# Refining a minibinder against a Neobacillus PAS domain protein

Target, from a Neobacillus PAS domain S-box protein: MVSNIGQARIKKRELLEVFIKEFTKNNNSLLESQDSIFVIEFNGYLIFLNQTCTSLSGYTAEEAQTLSFLKLVSLDDIDKVYNHFLKTVEGNIQCFDCEIINKNGQRIEIHITKTPIIVDGEFVGVLAKANNQSKR

Starting minibinder, 71 residues: SRRREILRILARLVREAARRGIAPYPAQAIIFDDLEDEEVVRVLTRATGQPVVGIRREPGRPPVLVYAPRQ

Structure prediction before any mutation:
């Protein structure tokens, strides 16, 4: 059982990494935008962040690879954000607002769109785009 | 306490994932770094009915749940 589960997760991770390479190759202007772009793998961990995302969150890309996407979400919003993630896992694009707390403890309002990443009919992760609304 | 609130949230998230037929998300259980592994294991086992027997942690890698075999 453990080895079979481990093999399936390794395959999903590899498929997602291929997707990320192709996405970054084909979408340079989007990745250099003022919007935070990040990818959540199927277990909920951050696997890719663009520079805007690392600047907003305060975490380097290396630090972020050990974090769940829920780590940054305020406790008041965790239920909402998690339920949106579950709907994204089911194949539905989700748009919503939530509050995050960055590494420095600053509360930041974001608007976020989550899009499922499906490869070979399998959900492998979430592509997310967020913009900072607190500047208003 | 804050710990108890976090544990209640964790239990609720795991039960909701189970209701939707989605495997429990080990990342959600582990994002609350100030919880003891025994607390996390207990909450996940109770919430899903599938025994979680441990959490494997490696530096620089996400934690991984270790499940008991199913029949």

In the starting model, the binder's first helix lay against target Asp79, Tyr82, Leu86 and Glu90. Its loops and the start of its second helix reached target Phe42, Asn43, Tyr45, Lys71 and Val89.

All structures and binding outcomes here were computed, and none was measured. In each trial, a script made replacements in the incumbent, the best binder so far, and the variant was compared with it.

## Trial 1: D33V and P62E

With D33V and P62E, predicted binding was weaker, and the incumbent stayed. Both positions lay in loops, where binder Asp33 had formed a salt bridge with target Lys71 and binder Pro62 had rested on target Tyr45. The variant could not be placed reliably. Valine cannot pair with lysine, and glutamate lacks proline's rigid ring, so either could have contributed.

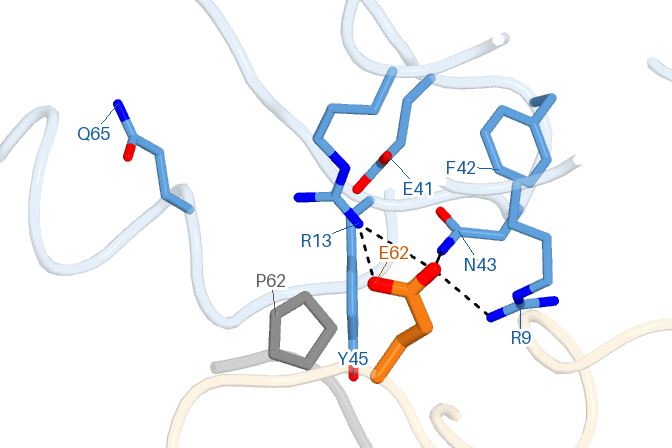
P62E near target Tyr45 and Gln65, with the old side chain gray, the new one orange and target residues blue. The close-ups each come from a single predicted structure, whose polar contacts are dashed; some don't hold up in repeat predictions, and the text doesn't count them.

## Trial 2: L13I, I31L and D33E

L13I, I31L and D33E left predicted binding about the same and were not kept. In the first helix, binder Ile13 met target Tyr82 as leucine had, while binder Glu33 preserved the salt bridge to target Lys71. Position 31, in the second helix, lost a faint contact with that lysine, and binder Glu5 came near the like-charged target Asp76. Conserving size at 13 and charge at 33 seemed tolerable.

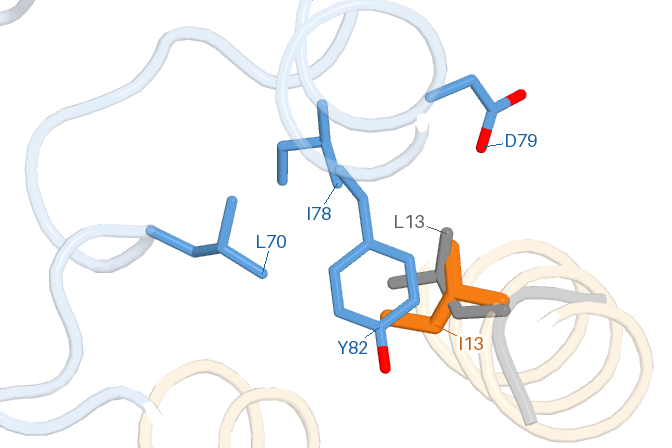
L13I beside target Ile78, Asp79 and Tyr82.

## Trial 3: E16A and P63M

E16A with P63M gave a better predicted binder, the new incumbent. In the first helix, binder Glu16 had lain against target Leu86, whereas alanine only grazed target Asn83 and Leu86. Binder loop position 63 lost its contact with target Tyr45. The pose shifted, bringing binder Arg20 against target Glu90 but also near the positive target Lys87. Removing a charge beside leucine may have helped, though the contacts did not clearly explain the gain.

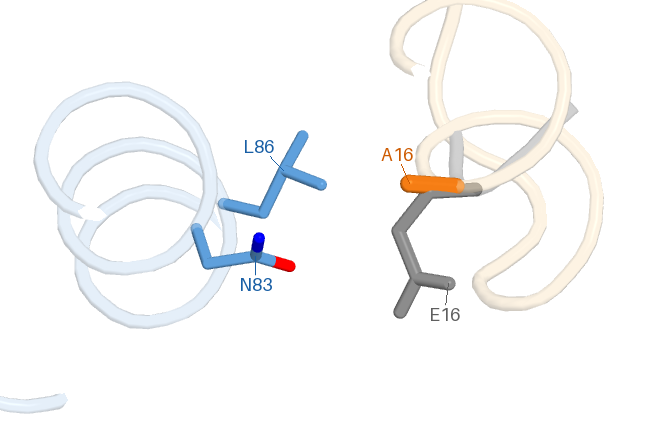
E16A beside target Asn83 and Leu86.

## Trial 4: L13A, P26F, A27D and P62K

The combination of L13A, P26F, A27D and P62K was expected to reduce affinity sharply and was discarded. No dependable pose emerged. In the incumbent, binder Leu13 had touched target Ile78, Asp79 and Tyr82, and binder Pro62 had met target Tyr45. In the binder's second helix, Pro26 had nestled among target Asn43, Gly44, Phe69, Tyr82 and Phe85, while Ala27 touched target Tyr82. Lost packing, added bulk or a buried charge could each have been responsible.

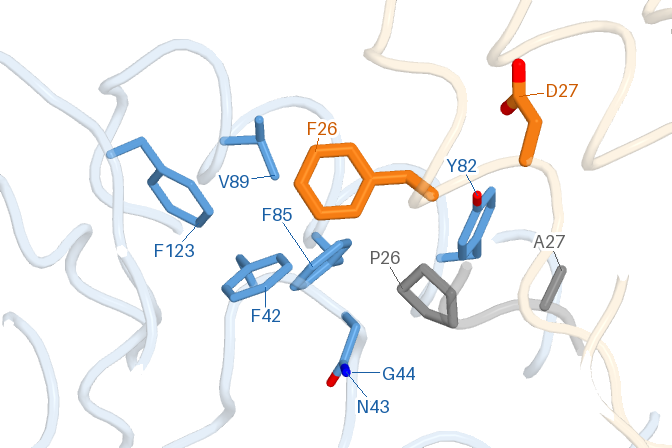
P26F and A27D overlaid on the earlier pose, near target Asn43, Tyr82 and Phe85.

## Trial 5: R12Y and A29H

R12Y and A29H made a far poorer predicted binder, so the incumbent stood. Binder Arg12, in the first helix, had paired with target Asp79, and binder Ala29, in the second, had sat against target Ser68. Tyrosine gave up the positive charge and histidine probably needed more room, but without a credible pose the two effects could not be examined.

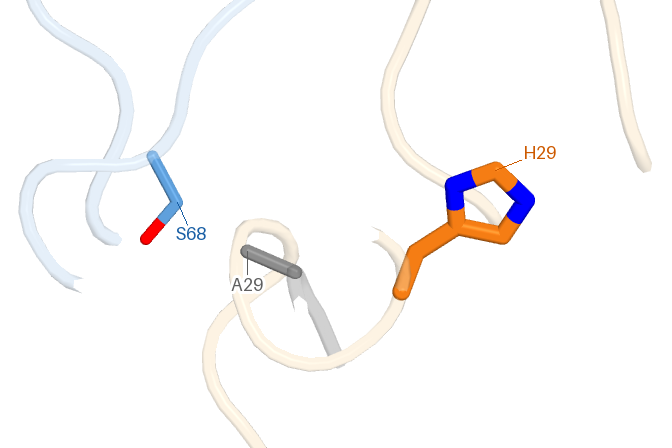
A29H overlaid on the earlier pose, beside target Ser68.

## Trial 6: R12M and L13A

Predicted binding was much weaker after R12M and L13A, and both were dropped. The complex could not be modelled with confidence. Methionine could not replace the salt bridge to target Asp79, and alanine was probably too short to cover target Ile78 and Tyr82. The pair thus removed neighboring polar and nonpolar supports from the binder's first helix.

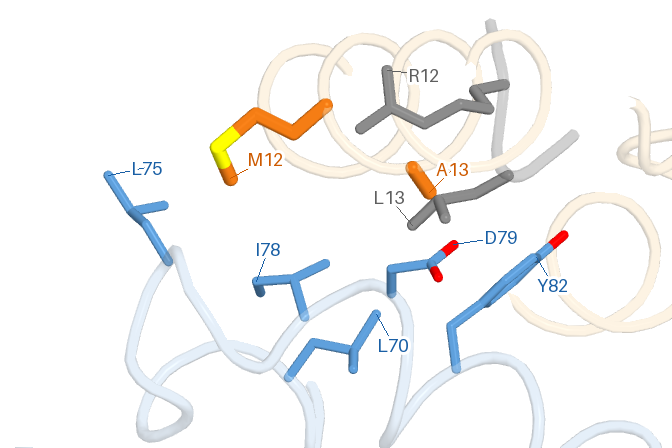
L13A and R12M near target Ile78, Asp79 and Tyr82.

## Trial 7: L13A, I22V, P26E and I31L

Together, L13A, I22V, P26E and I31L were expected to reduce affinity greatly, and none was retained. The variant's placement was uncertain. Binder loop residue Ile22 had touched target Leu86, Val89 and Glu90, while binder Ile31 had no consistent partner. Shortening binder Leu13 and putting a charge at 26, beside the target's aromatic rings, were plausible causes, though neither was isolated.

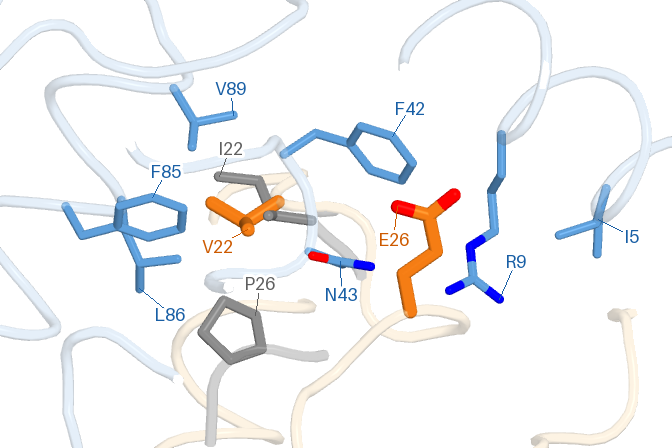
P26E and I22V overlaid on the earlier pose, near target Asn43, Phe85, Leu86 and Val89.

## Trial 8: P26A and Q28L

P26A and Q28L were expected to enhance affinity, and the variant became the incumbent. Binder Ala26 made a narrower contact than proline had, keeping target Phe85, but gained a backbone-to-backbone hydrogen bond with target Asn43. Unlike proline, alanine has an amide hydrogen to donate, which may explain the gain. Position 28, also in the binder's second helix, had no lasting target contact before or after, and binder Ile22 left target Glu90.

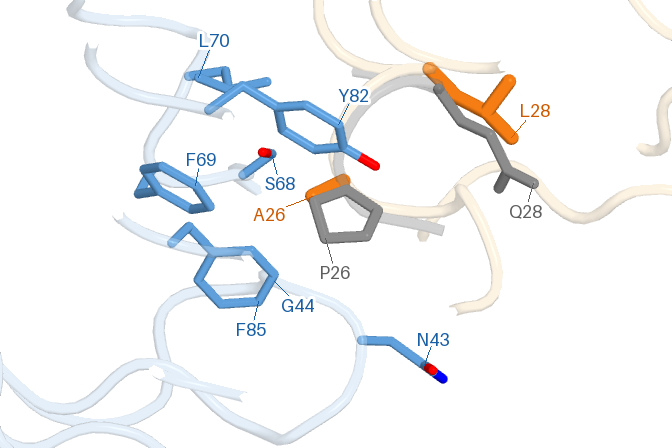
P26A and Q28L near target Asn43, Phe69, Tyr82 and Phe85.

## Trial 9: R20V and A27R

The variant carrying R20V and A27R was a much poorer predicted binder and was set aside. It had no trustworthy pose. Binder Arg20, in the first helix, had lain across target Leu86 and formed a salt bridge with target Glu90, despite the nearby target Lys87. Valine offered neither that reach nor that charge. Arginine at 27 may also have crowded target Tyr82, where alanine had fitted.

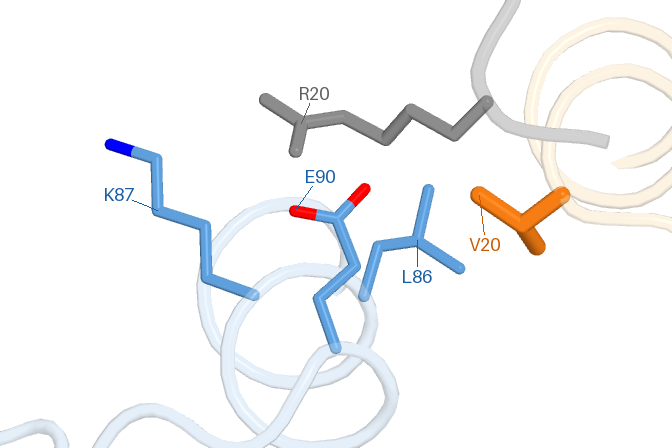
R20V beside target Leu86, Lys87 and Glu90.

## Trial 10: A17N, R20Y, R61I and M63F

A17N, R20Y, R61I and M63F weakened predicted binding severely, leaving the incumbent in place. No convincing complex formed. Binder Ala17, in the first helix, had fitted against target Tyr82 and Leu86, perhaps too closely for asparagine, and tyrosine at 20 forfeited the salt bridge to target Glu90. Binder loop residues Arg61 and Met63 had only brushed target Thr66 and Tyr45, respectively, making them less obvious suspects.

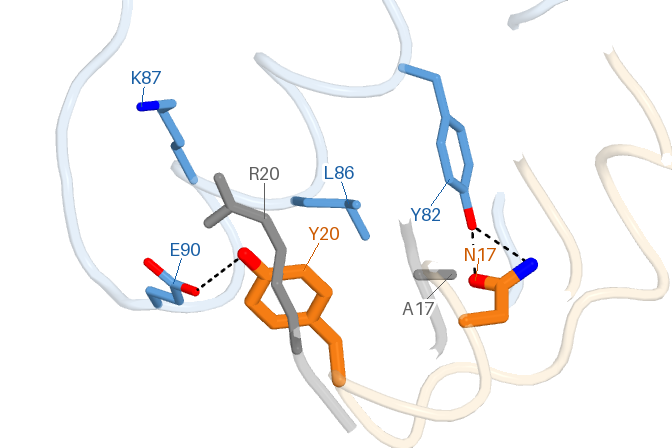
R20Y and A17N near target Tyr82, Leu86 and Glu90.

## Trial 11: L13F and A16F

With L13F and A16F, predicted binding was far weaker, and neither was kept. The pose was unresolved. Binder Leu13 had already filled the space by target Ile78 and Tyr82, and binder Ala16 had lightly met target Asn83 and Leu86. Two large rings on one helical face may have held the binder away from the target.

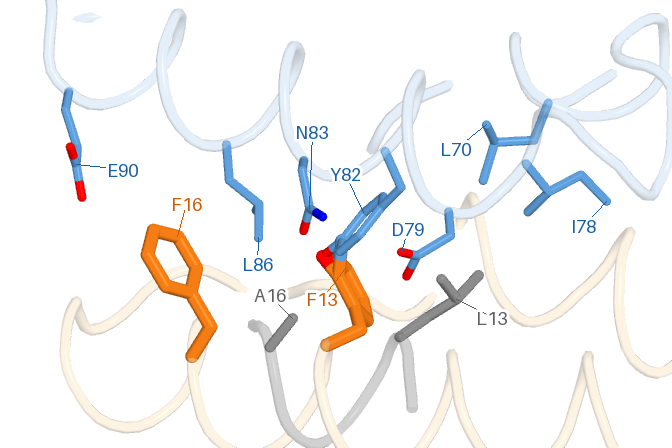
L13F and A16F near target Ile78, Tyr82, Asn83 and Leu86.

## Trial 12: I9L and Y25F

I9L plus Y25F yielded a poorer predicted binder, which was rejected. In the first helix, binder Leu9 settled on target Ile78, which isoleucine had only skimmed. Binder loop position 25 had touched target Asn43, and as phenylalanine it also reached target Gly44, Phe69, Tyr82 and Phe85.

The pose shifted, however. Binder Ala27 moved from target Tyr82 to Gly44, Tyr45 and Ser68, binder Ala29 left target Ser68, and binder Ala26 lost its hydrogen bond to target Asn43. These losses may have outweighed the extra packing.

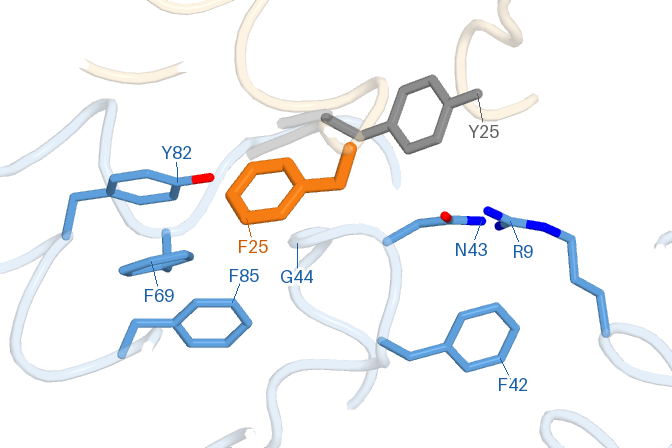
Y25F among target Asn43, Phe69, Tyr82 and Phe85.

## Trial 13: L13A and A26E

L13A and A26E were expected to reduce affinity substantially, and the incumbent remained. Again the binder could not be positioned reliably. Glutamate would bring a charge to where binder Ala26 had met target Phe85 and bonded to target Asn43. Since binder Leu13 was shortened too, as in trial 7, the cost of that charge remained unclear.

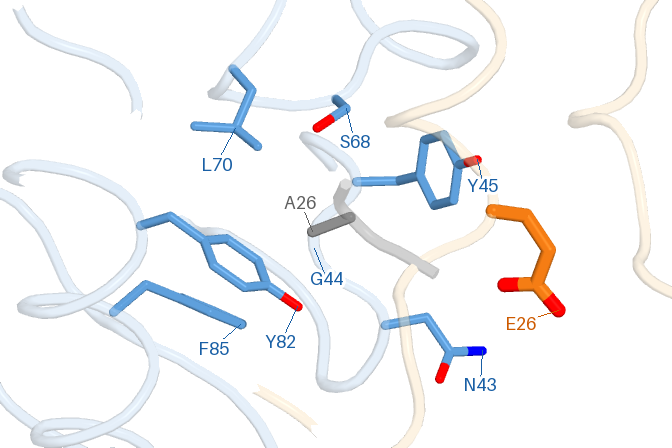
A26E overlaid on the earlier pose, near target Asn43, Tyr82 and Phe85.

## Trial 14: E5R, A17S and I30S

Predicted binding was stronger with E5R, A17S and I30S, and all were carried forward. Binder Glu5, early in the first helix, had lacked a stable partner, but arginine lay on target Leu75 and formed a salt bridge with target Asp76. Binder Ser17 exchanged alanine's packing for a hydrogen bond to target Tyr82. In the second helix, position 30 left target Ile78 and lightly touched target Tyr45, Ser68 and Lys71.

As the pose shifted, binder Ala26 gained a backbone hydrogen bond to target Tyr45, while binder Ile22 left target Leu86. The new polar pairings plausibly helped, but no replacement could be credited alone.

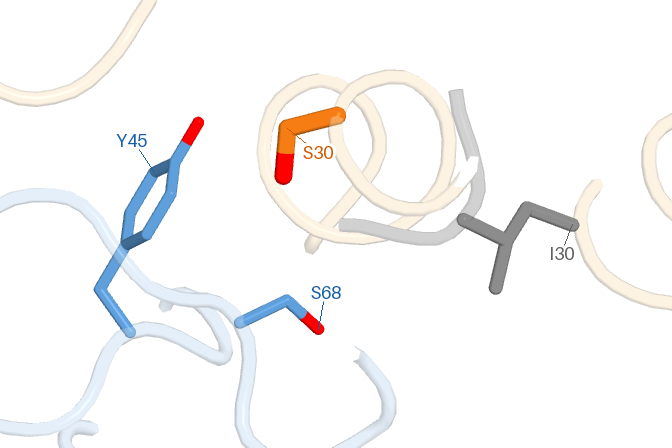
I30S near target Tyr45 and Ser68, with the old binder overlaid on the new pose.

## Trial 15: I31T and M63P

I31T and M63P produced a better predicted binder that took over as incumbent. Binder Thr31 kept isoleucine's contact with target Leu70 and traded a backbone hydrogen bond to target Lys71 for a hydrogen bond to target Ser68. The restored binder Pro63 retained the backbone bond that methionine had by then made to target Tyr45, and added packing against it. Binder Ser30 also bonded to that tyrosine, while binder Arg5 left target Leu75. A closer fit around target Tyr45 may have driven the gain.

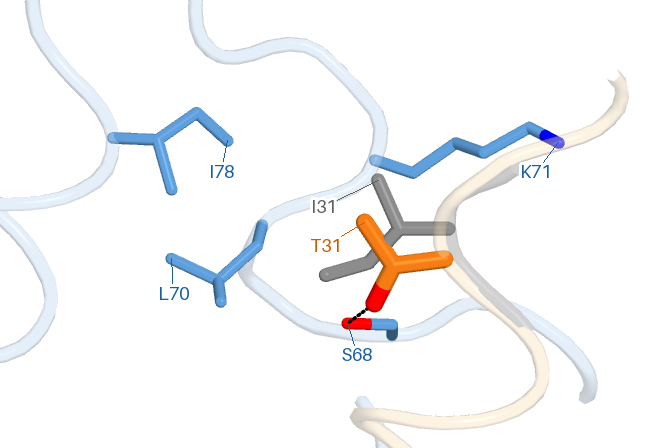
I31T near target Ser68, Leu70 and Lys71.

## Trial 16: I22V, Y25I, T31I and Q50R

I22V, Y25I, T31I and Q50R were expected to enhance affinity and were adopted. Binder Tyr25 no longer had a regular partner, whereas isoleucine fitted against target Asn43, Phe69, Tyr82 and Phe85. Phenylalanine had reached this patch in trial 12, so the smaller side chain or the altered surroundings may have mattered.

Binder Val22 gave up target Val89 and Phe123 and only grazed target Leu86. Binder Ile31 kept target Leu70 but lost the bond to target Ser68, and binder loop position 50 stayed out of contact. Binder Arg5 and Ile9 also gained packing on target Leu75.

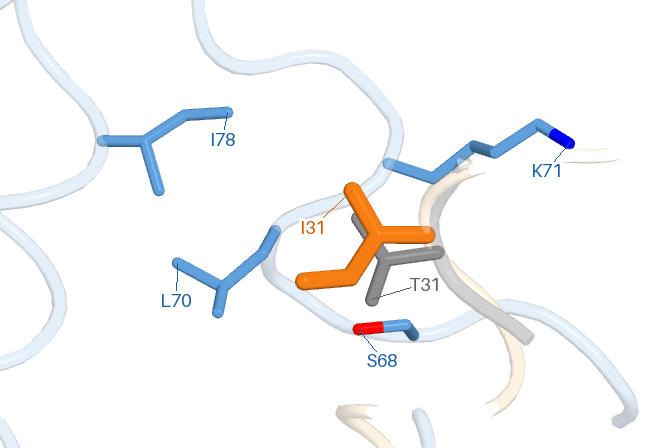
T31I near target Ser68, Leu70 and Lys71.

## The final design

The variant from trial 16 was the best overall, a far better predicted binder than the start, with a confidently modelled interface. Its net replacements were E5R, E16A, A17S, I22V, Y25I, P26A, Q28L, I30S and Q50R.

Final sequence: SRRRRILRILARLVRASARRGVAPIAALASIFDDLEDEEVVRVLTRATGRPVVGIRREPGRPPVLVYAPRQ

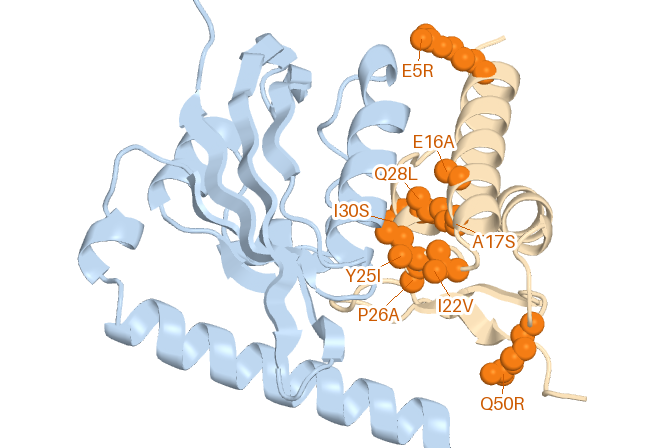
The final complex, with the target pale blue, the binder pale orange and side chains that differ from the start shown as orange spheres.

## What this target wants from a binder

The predictions favored a nonpolar center with complementary charges around it. Binder Arg5, Arg12 and Arg20 paired with target Asp76, Asp79 and Glu90, and an acidic residue at binder position 33 met target Lys71.

At the center, they favored a medium aliphatic side chain at binder position 13, against target Ile78 and Tyr82, and isoleucine at 25, against the target's aromatic patch. Binder Ile9 and Phe32 covered target Leu75 and Ile78, binder Leu28 met target Tyr82, and binder Ile31 met target Leu70.

Small residues suited binder positions 16, 17, 26, 27 and 30. The serines at 17 and 30 bonded to target Tyr82 and Tyr45, respectively, and the alanines at 26 and 27 brought the backbone close to target Asn43, Tyr45 and Ser68. Binder Pro62 and Pro63 also rested on target Tyr45.

The predictions argued against removing the charges at binder positions 12, 20 or 33, markedly shrinking or enlarging position 13, and placing bulky or charged side chains at 26 or 27. Because every trial combined replacements, these preferences remained inferences.